# Fitting a nanobody to a patchwork of charges and rings

How do you grip a surface where charged groups sit beside aromatic rings? Charges need good partners to replace the water they lose on binding, while rings tend to favor close nonpolar packing. This site on a nucleotidyltransferase domain-containing protein from *Bifidobacterium choloepi* presents both. Nothing here is measured: every structure and every effect on binding is a computed prediction.

The target sequence: MPPTAALPAIRNIVAASKPLARQHGVTALYLFGSMAKGTATETSDVDLIYEMDDSRDWRETEAFRADLRAVLHREIDLVRKSYLEIPKTDPYERELQDLFIRSVAKGPLIRILPDDGDAR

The starting nanobody: QVQLQESGGGLVQAGGSLRLSCTTSGLTSSIKVLSWFRQAPGEEREFVGAINLRSGRTDYADSVKGRFTISRDNAKNTFYLQMNSLKTEDTAVYYCAASRSGSIYDPSEADYWGQGTQVTVSS

Here is the predicted structure of the unmutated complex.
């Protein structure tokens, strides 16, 4: 569990991001990083892993980021879920990818979407 | 006073390789992303690839995936774009850019730009 002081910030991120994510065709969304750990400062980014409907391209990702930034008043780091799932072929990129995956795995991962009501 | 300078452009035959460099100075912790864009005559600048400076995470345009690789040499304050299996459609001016936002795809979100380096791929 993150520290008690972090729960209101996490709840705010979850509440704000969920309807925006649905509006942009986001099918999976997870909070990680300092916000999820409860170690965020006033200048910390909001770190999110996302999956988007295959019919959308990068323009939708940037529109989603812009909406999140406007509502949360923080910089938004969006990571495609496929980055964690599809191994890079270049050895340098694979090393960085592996380090990132291990870092995410060691911390909390708060699922925003799908929620328990999105069984369809 | 973030400064970016591209180098390494030139003429290369299709199927060949070229490595571009982006030498940086004055990067602060507020800079989140280093990106490569390219622009052919009469076209808009298009996203080529980017590296997240905190995590090292990379992303690439579909048209260059598997052929282009971004890497970094912290000792030289330099980022590289390794371009393999070049095609005539890769002909463009290549730019490196730095952004304080996490946006990687949108050139209007870039805060700092280099001067560009010409890459010409002949058949």
């Amino acid at each position: 569990m993150p520290p008690t002081a972090a729960l209101p910030a996490i709840r705010n991120i979850v509440a704000a991001s969920k309807p925006l994510a649905r509006q942009h065709g986001v099918t999976a969304l997870y909070l990680f990083g300092s916000m999820a750990k409860g170690t965020a400062t006033e200048t910390s980014d909001v770190d999110l892993i996302y999956e988007m409907d295959d019919s959308r391209d990068w323009r939708e990702t940037e529109a989603f980021r812009a909406d999140l930034r406007a509502v949360l008043h923080r910089e938004i780091d969006l990571v495609r879920k496929s980055y964690l799932e599809i191994p890079k072929t270049d050895p340098y990129e694979r090393e960085l990818q592996d380090l990132f995956i291990r870092s995410v795995a060691k911390g909390p991962l708060i699922r925003i979407l799908p929620d328990d009501g999105d069984a369809r | 006073q973030v400064q970016l300078q591209e180098s390494g452009g030139g003429l290369v035959q299709a199927g060949g390789s070229l490595r571009l460099s982006c030498t940086t100075s004055g990067l602060t912790s507020s800079i989140k992303v280093l990106s490569w864009f390219r622009q052919a005559p009469g076209e808009e600048r298009e996203f080529v690839g980017a590296i997240n400076l905190r995590s090292g995470r990379t992303d690439y345009a579909d048209s260059v995936k598997g052929r282009f690789t971004i890497s970094r040499d912290n000792a030289k304050n330099t980022f590289y774009l390794q371009m393999n299996s070049l095609k005539t459609e890769d002909t463009a001016v290549y730019y490196c850019a730095a952004s304080r936002s996490g946006s990687i795809y949108d050139p209007s979100e870039a805060d700092y730009w280099g001067q560009g380096t010409q890459v010409t791929v002949s058949s």

Residues are numbered sequentially along each chain, with no antibody numbering scheme. At the start, the binder's CDR1 and CDR2 loops offer positive charges to the target's Asp45, Asp47 and Asp77. CDR2 and the nearby framework also meet target Tyr83, Lys88 and Glu93, while CDR3 lies along a target helix bearing Trp58, Glu62, Arg65 and Arg69. Each variant is made from the best design so far and compared with it.

## CDR3 and the target helix

In the model, does Gly102Thr tighten or loosen the complex? It tightens it, and the mutation is carried forward.

The binder's glycine, in CDR3, offers only a backbone hydrogen bond to target Arg65. Threonine hydrogen-bonds to the target's Arg65, Glu75 and Ile76 backbone, and rests against Glu75 and Asp77. Its hydroxyl and methyl groups seem to suit this polar spot between helix and strand.

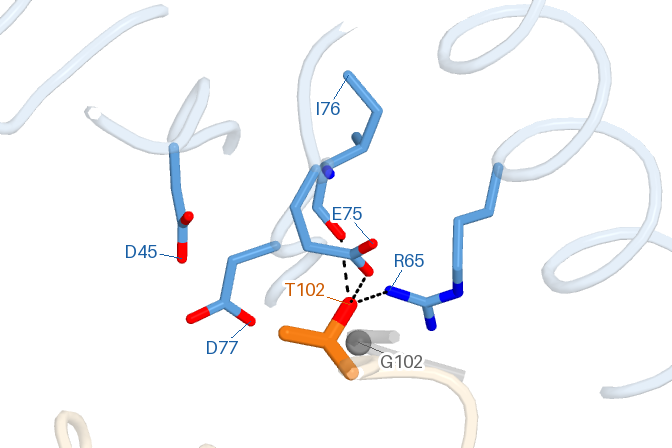
Gly102Thr, with the old residue in gray, the new one in orange, and target Asp45, Arg65, Glu75, Ile76 and Asp77 in blue. In every panel, a dashed line is a polar contact in that particular model; the text counts only contacts that most of the models share.

What consequence does Ser103Trp have for binding? Predicted binding becomes far weaker, so serine stays.

This CDR3 serine hydrogen-bonds to target Glu62. Tryptophan loses that bond and only grazes the target's Trp58, Thr61, Glu62 and Arg65. A large ring is apparently a poor substitute for a small, well-placed hydroxyl.

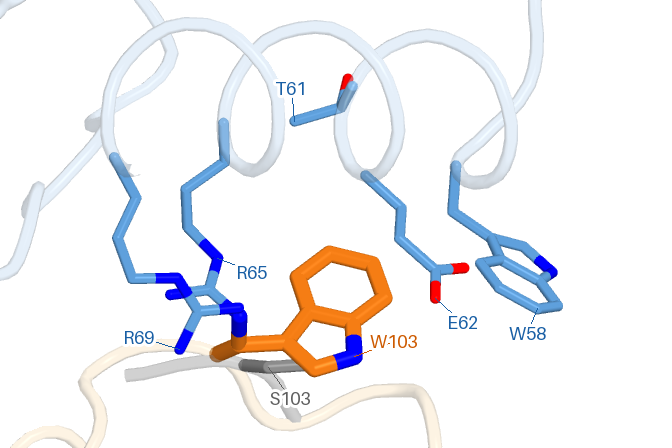
Ser103Trp beside target Trp58, Thr61, Glu62, Arg65 and Arg69.

If the Tyr105Leu variant were built, would it beat the best design so far? Probably not; it is predicted to fall short.

Both side chains lie against target Trp58 and Glu62, but leucine's branched shape may match the tryptophan less well than a flat ring does. Outside CDR3, binder Arg57 also loses its salt bridge to target Asp77, and binder Tyr60 its packing with target Glu93.

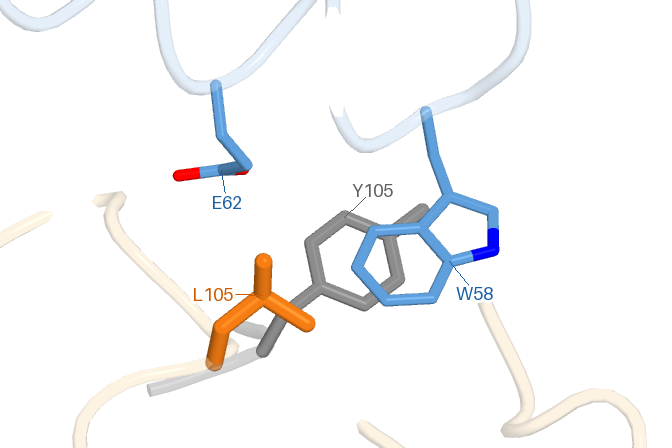
Tyr105Leu with target Trp58 and Glu62.

## Across CDR2 and CDR3

What does Thr58Gly do to affinity? It lowers predicted affinity sharply.

The binder's Thr58, in CDR2, both hydrogen-bonds to target Glu93 and nestles against it. Glycine has no side chain for either job and merely brushes target Lys88. The salt bridge from binder Arg54 to target Asp45 goes too, perhaps because a more flexible backbone unsettles the loop.

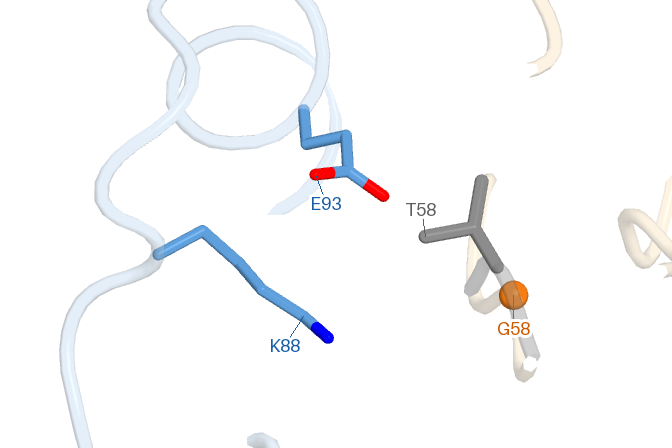
Thr58Gly with target Lys88 and Glu93.

True or false: would Ser103Asp impair recognition of the target? True; modelled recognition suffers badly.

Aspartate replaces the hydroxyl that bonds to target Glu62 with a negative charge, so repulsion is a plausible cause. The model finds no reliable placement for this variant, however, leaving its contacts unknown.

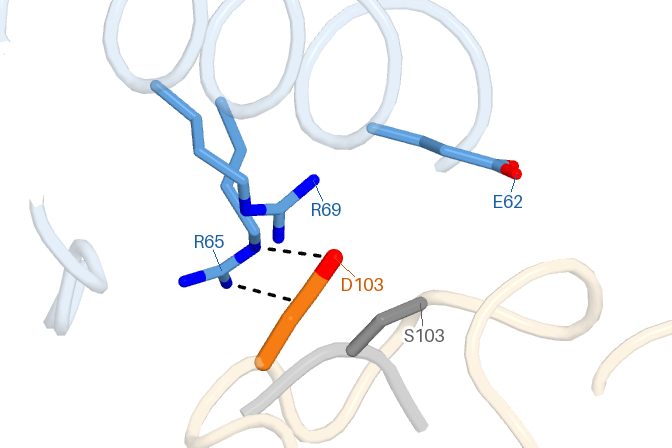
Ser103Asp with target Glu62, Arg65 and Arg69.

Does Arg100Trp make the modelled complex tighter or looser? Much looser.

The binder's Arg100, in CDR3, makes only glancing contact with target Glu75, and the tryptophan variant cannot be positioned with any certainty. The contacts do not explain this result. Arginine might support the loop's shape or supply useful positive charge near an acidic surface.

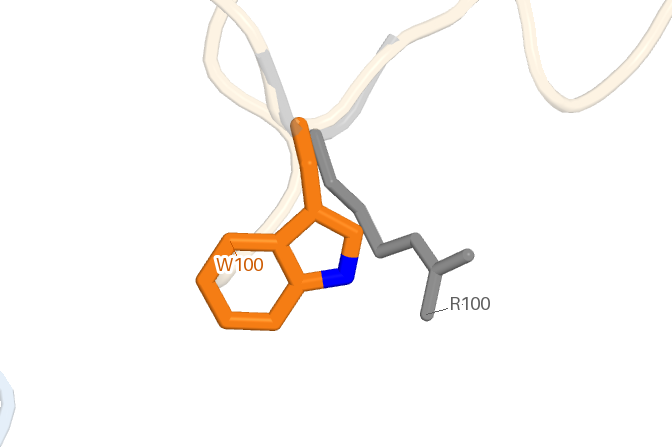
Arg100Trp laid onto the earlier design's pose, with no target residue near enough to draw.

How does Arg57Phe affect binding? Predicted binding becomes stronger, and Phe57 joins Thr102 in the best design so far.

This CDR2 arginine forms a salt bridge with target Asp77 and a hydrogen bond to the backbone of target Leu78. Phenylalanine gives up both but keeps the packing and backbone hydrogen bond with target Tyr83, which gains another bond from the backbone of binder Gly56. A ring may simply fit better beside Tyr83, and a salt bridge can be worth little once the cost of shedding water is paid.

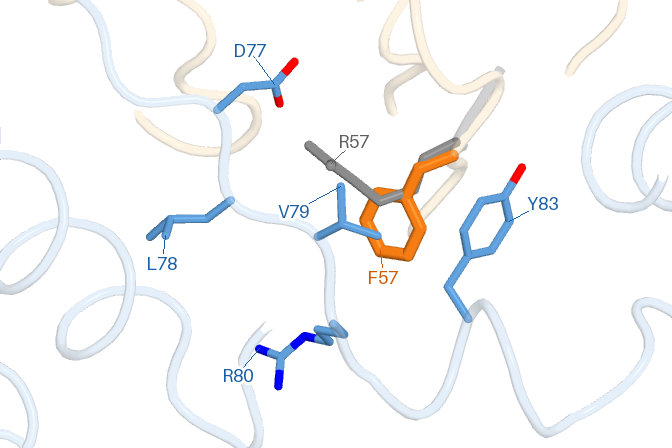
Arg57Phe among target Asp77, Leu78, Val79, Arg80 and Tyr83.

With Phe57 in place, would a Ser103Trp variant outbind the best design so far? Probably not; it is expected to fall far short.

This time the tryptophan does settle against target Trp58 and Glu62, but serine's hydrogen bond to Glu62 is again missing. Binder Thr102 also loses its hydrogen bonds to target Glu75, and binder Arg54 its salt bridge to target Asp45. Making room for the ring seems to disturb more than its packing repays.

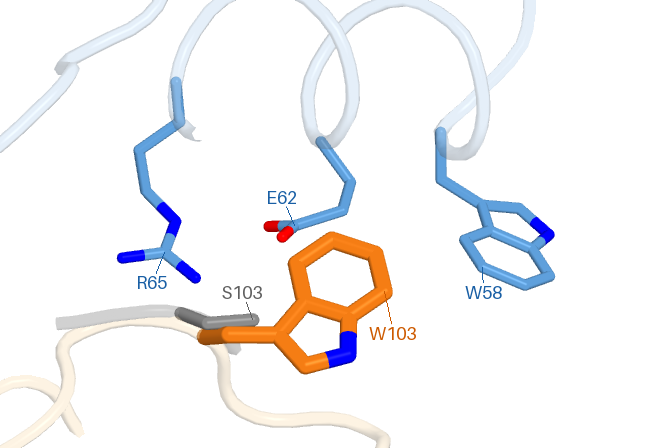
Ser103Trp with target Trp58, Glu62 and Arg65.

## Around the target's Glu75 and its aromatic patches

What happens to affinity with Lys32Arg? Predicted affinity rises, and Arg32 is kept.

This CDR1 position holds its salt bridge with target Asp45 and now also leans on target Glu75. Arginine's longer reach and broad, flat charged group probably let it serve both acidic neighbors.

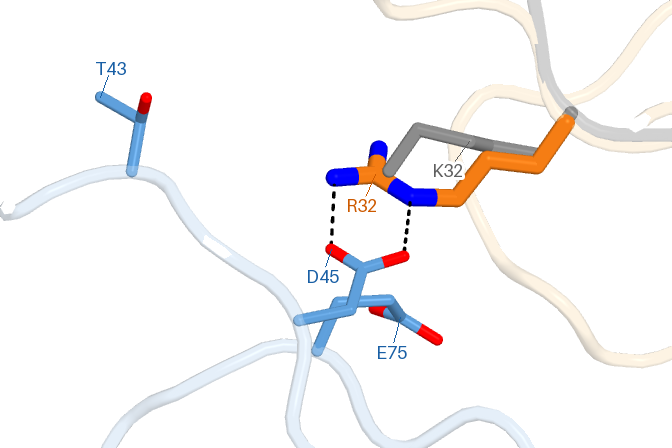
Lys32Arg with target Thr43, Asp45 and Glu75.

True or false: would Ser101Trp impair recognition? True, and the predicted loss is large.

The binder's Ser101, in CDR3, only skims target Arg65 and Glu75, whereas tryptophan presses against Glu75. That added contact does not account for the loss. One possibility is that the loop cannot hold its binding shape around so much bulk.

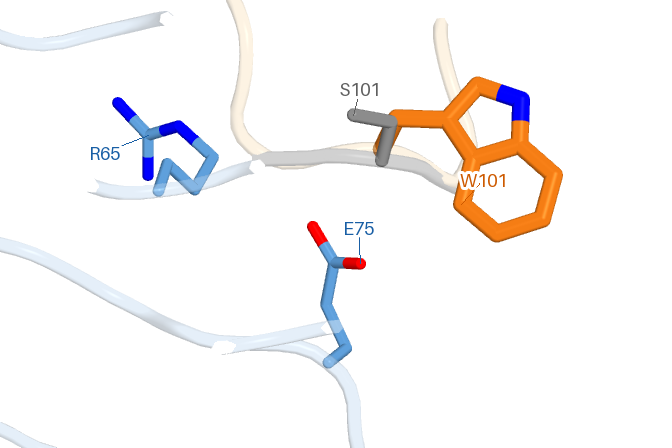
Ser101Trp with target Arg65 and Glu75.

In the model, does Tyr105Ser tighten or loosen the complex? It loosens it greatly.

Serine still touches target Trp58 but loses tyrosine's packing with target Glu62. Both residues carry a hydroxyl, so the ring and its reach look like the important features. That fits the milder loss with leucine, which retains more bulk.

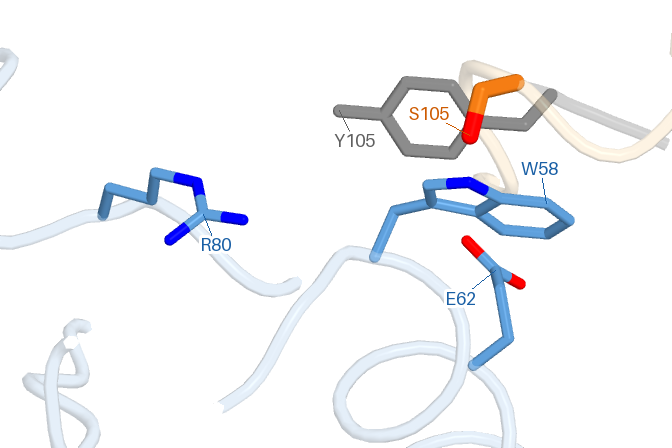
Tyr105Ser with target Trp58, Glu62 and Arg80.

What consequence does Phe57Tyr have for binding? Essentially none is predicted, so Phe57 stays.

Tyrosine still sits against target Tyr83, though without the backbone hydrogen bond, and adds packing with target Val79 and a bond to the backbone of target Arg80. Elsewhere in the binder, Tyr60, Ser101 and Thr102 gain contacts while Ser55 and Thr58 lose some. The changes appear to cancel, suggesting that either ring will do.

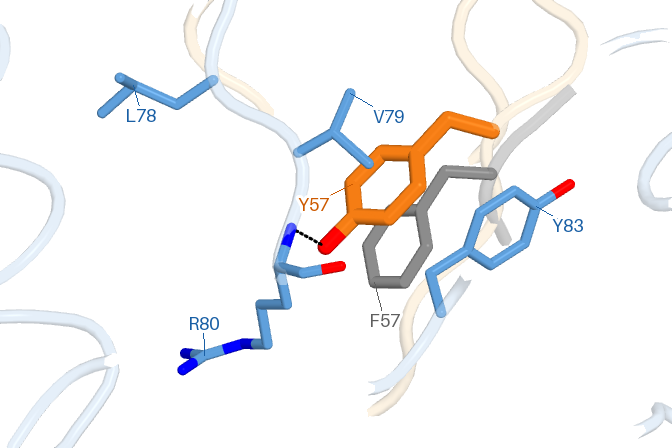
Phe57Tyr with target Leu78, Val79, Arg80 and Tyr83.

Would Thr102Gly, which restores the starting residue, beat the best design so far? Probably not; the two are predicted to be about even, and Thr102 remains.

Glycine gives up the contacts with target Glu75, Ile76 and Asp77. In exchange, its backbone bonds to target Arg65, and binder Ser101 gains a hydrogen bond to target Arg69, which may compensate. Threonine's earlier advantage does not show with Phe57 and Arg32 present, so its value seems to depend on the rest of the design.

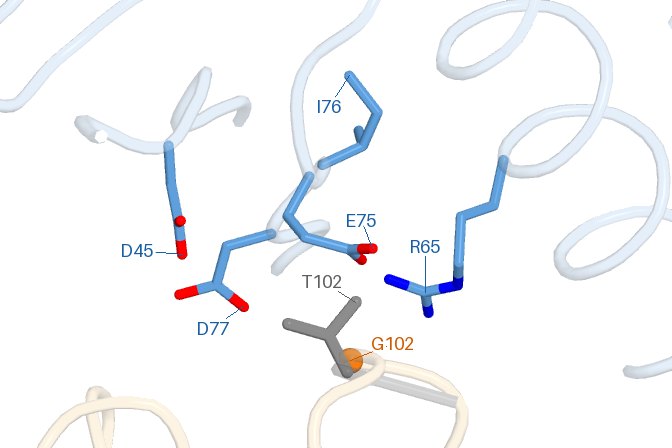
Thr102Gly with target Asp45, Arg65, Glu75, Ile76 and Asp77.

What does Arg32Tyr do to affinity? It lowers the computed affinity.

Tyrosine lies against target Asp45 and Glu75 but cannot form the salt bridge to Asp45. Lysine and arginine both make that bridge, which suggests that this part of CDR1 needs positive charge as well as contact.

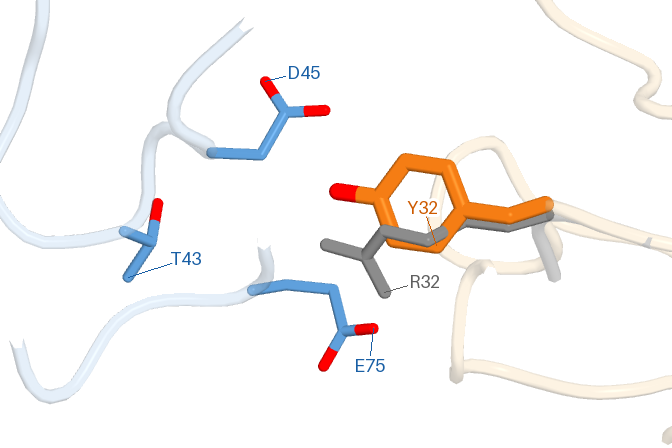
Arg32Tyr with target Thr43, Asp45 and Glu75.

## The flanks of CDR2 and CDR3

True or false: would Ile51Leu and Glu109Asp together impair recognition? False; predicted recognition improves, and both are carried forward.

At binder position 51, in CDR2, either side chain makes only faint contact with target Tyr92 and Leu96. In CDR3, Glu109 forms salt bridges with target Arg65 and Arg69, while the shorter aspartate has no lasting contact with the target. Those arginines find other partners: binder Ser101 and Ser103 gain hydrogen bonds to Arg69, and binder Thr102 to Arg65. Shortening the acid may free them to engage the loop, but neither mutation is tested alone, so neither can take the credit.

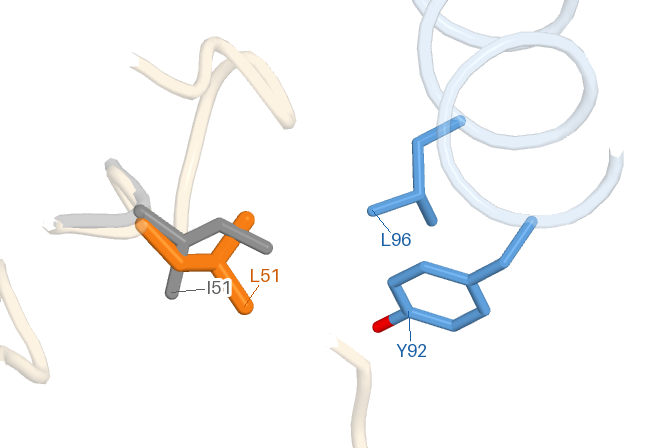
Ile51Leu with target Tyr92 and Leu96.

Does Tyr105Gly tighten or loosen the modelled complex? It loosens it severely, so tyrosine stays.

Without a side chain, this CDR3 position loses its hold on target Trp58 and Glu62. Binder Thr58 also loses its backbone hydrogen bond to target Lys88. As with leucine and serine, the likely problem is the missing ring against the helix.

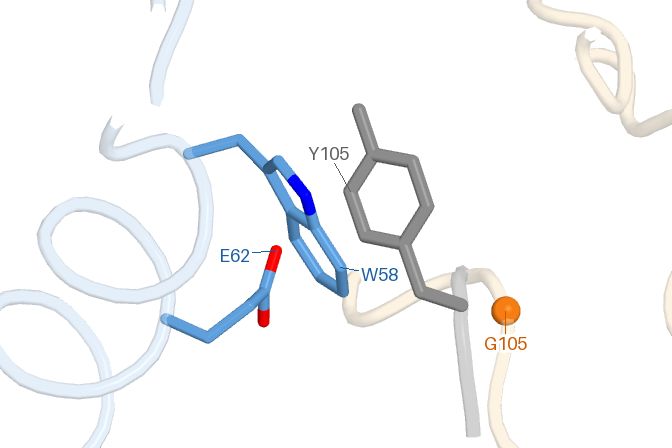
Tyr105Gly with target Trp58 and Glu62.

## The whole interface

The best design overall carries Lys32Arg, Ile51Leu, Arg57Phe, Gly102Thr and Glu109Asp. It is predicted to bind far better than the starting nanobody, and its interface is modelled with confidence.

Its sequence: QVQLQESGGGLVQAGGSLRLSCTTSGLTSSIRVLSWFRQAPGEEREFVGALNLRSGFTDYADSVKGRFTISRDNAKNTFYLQMNSLKTEDTAVYYCAASRSTSIYDPSDADYWGQGTQVTVSS

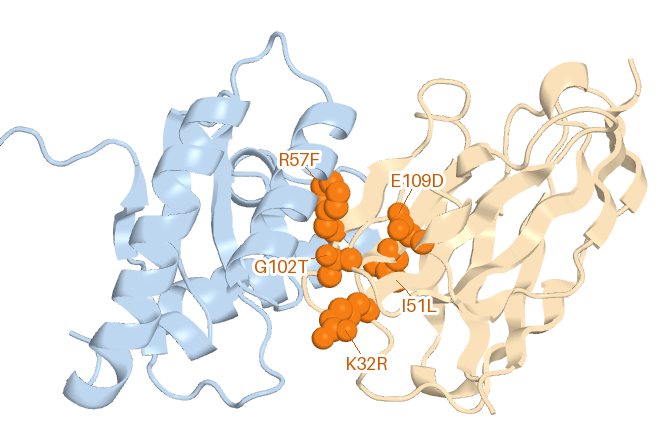
The whole final complex, with the target in pale blue, the binder in pale orange, and side chains that differ from the start as orange spheres.

So what does this target want? At its acidic patch, the predictions favor positive charge. Arginine is the preferred residue tried at binder position 32, facing target Asp45 and Glu75. Binder Arg54 bridges target Asp45 and Asp47, although no variant tests it directly. Beside target Tyr83, the preference switches to a ring, with phenylalanine or tyrosine at binder position 57. Next door, binder Thr58 supplies a compact hydroxyl side chain for target Lys88 and Glu93.

Along the target helix, the predictions favor small polar residues at binder positions 101 to 103, especially a serine at 103 to bond with target Glu62. Threonine at 102 helps early on, though glycine matches it in a later design. Binder Tyr105 provides the broad aromatic surface against target Trp58.

The changes to avoid in the binder, according to the model, are tryptophan at 100, 101 or 103, a negative charge at 103, tyrosine in place of the charge at 32, glycine at 58, and a smaller, nonaromatic side chain at 105.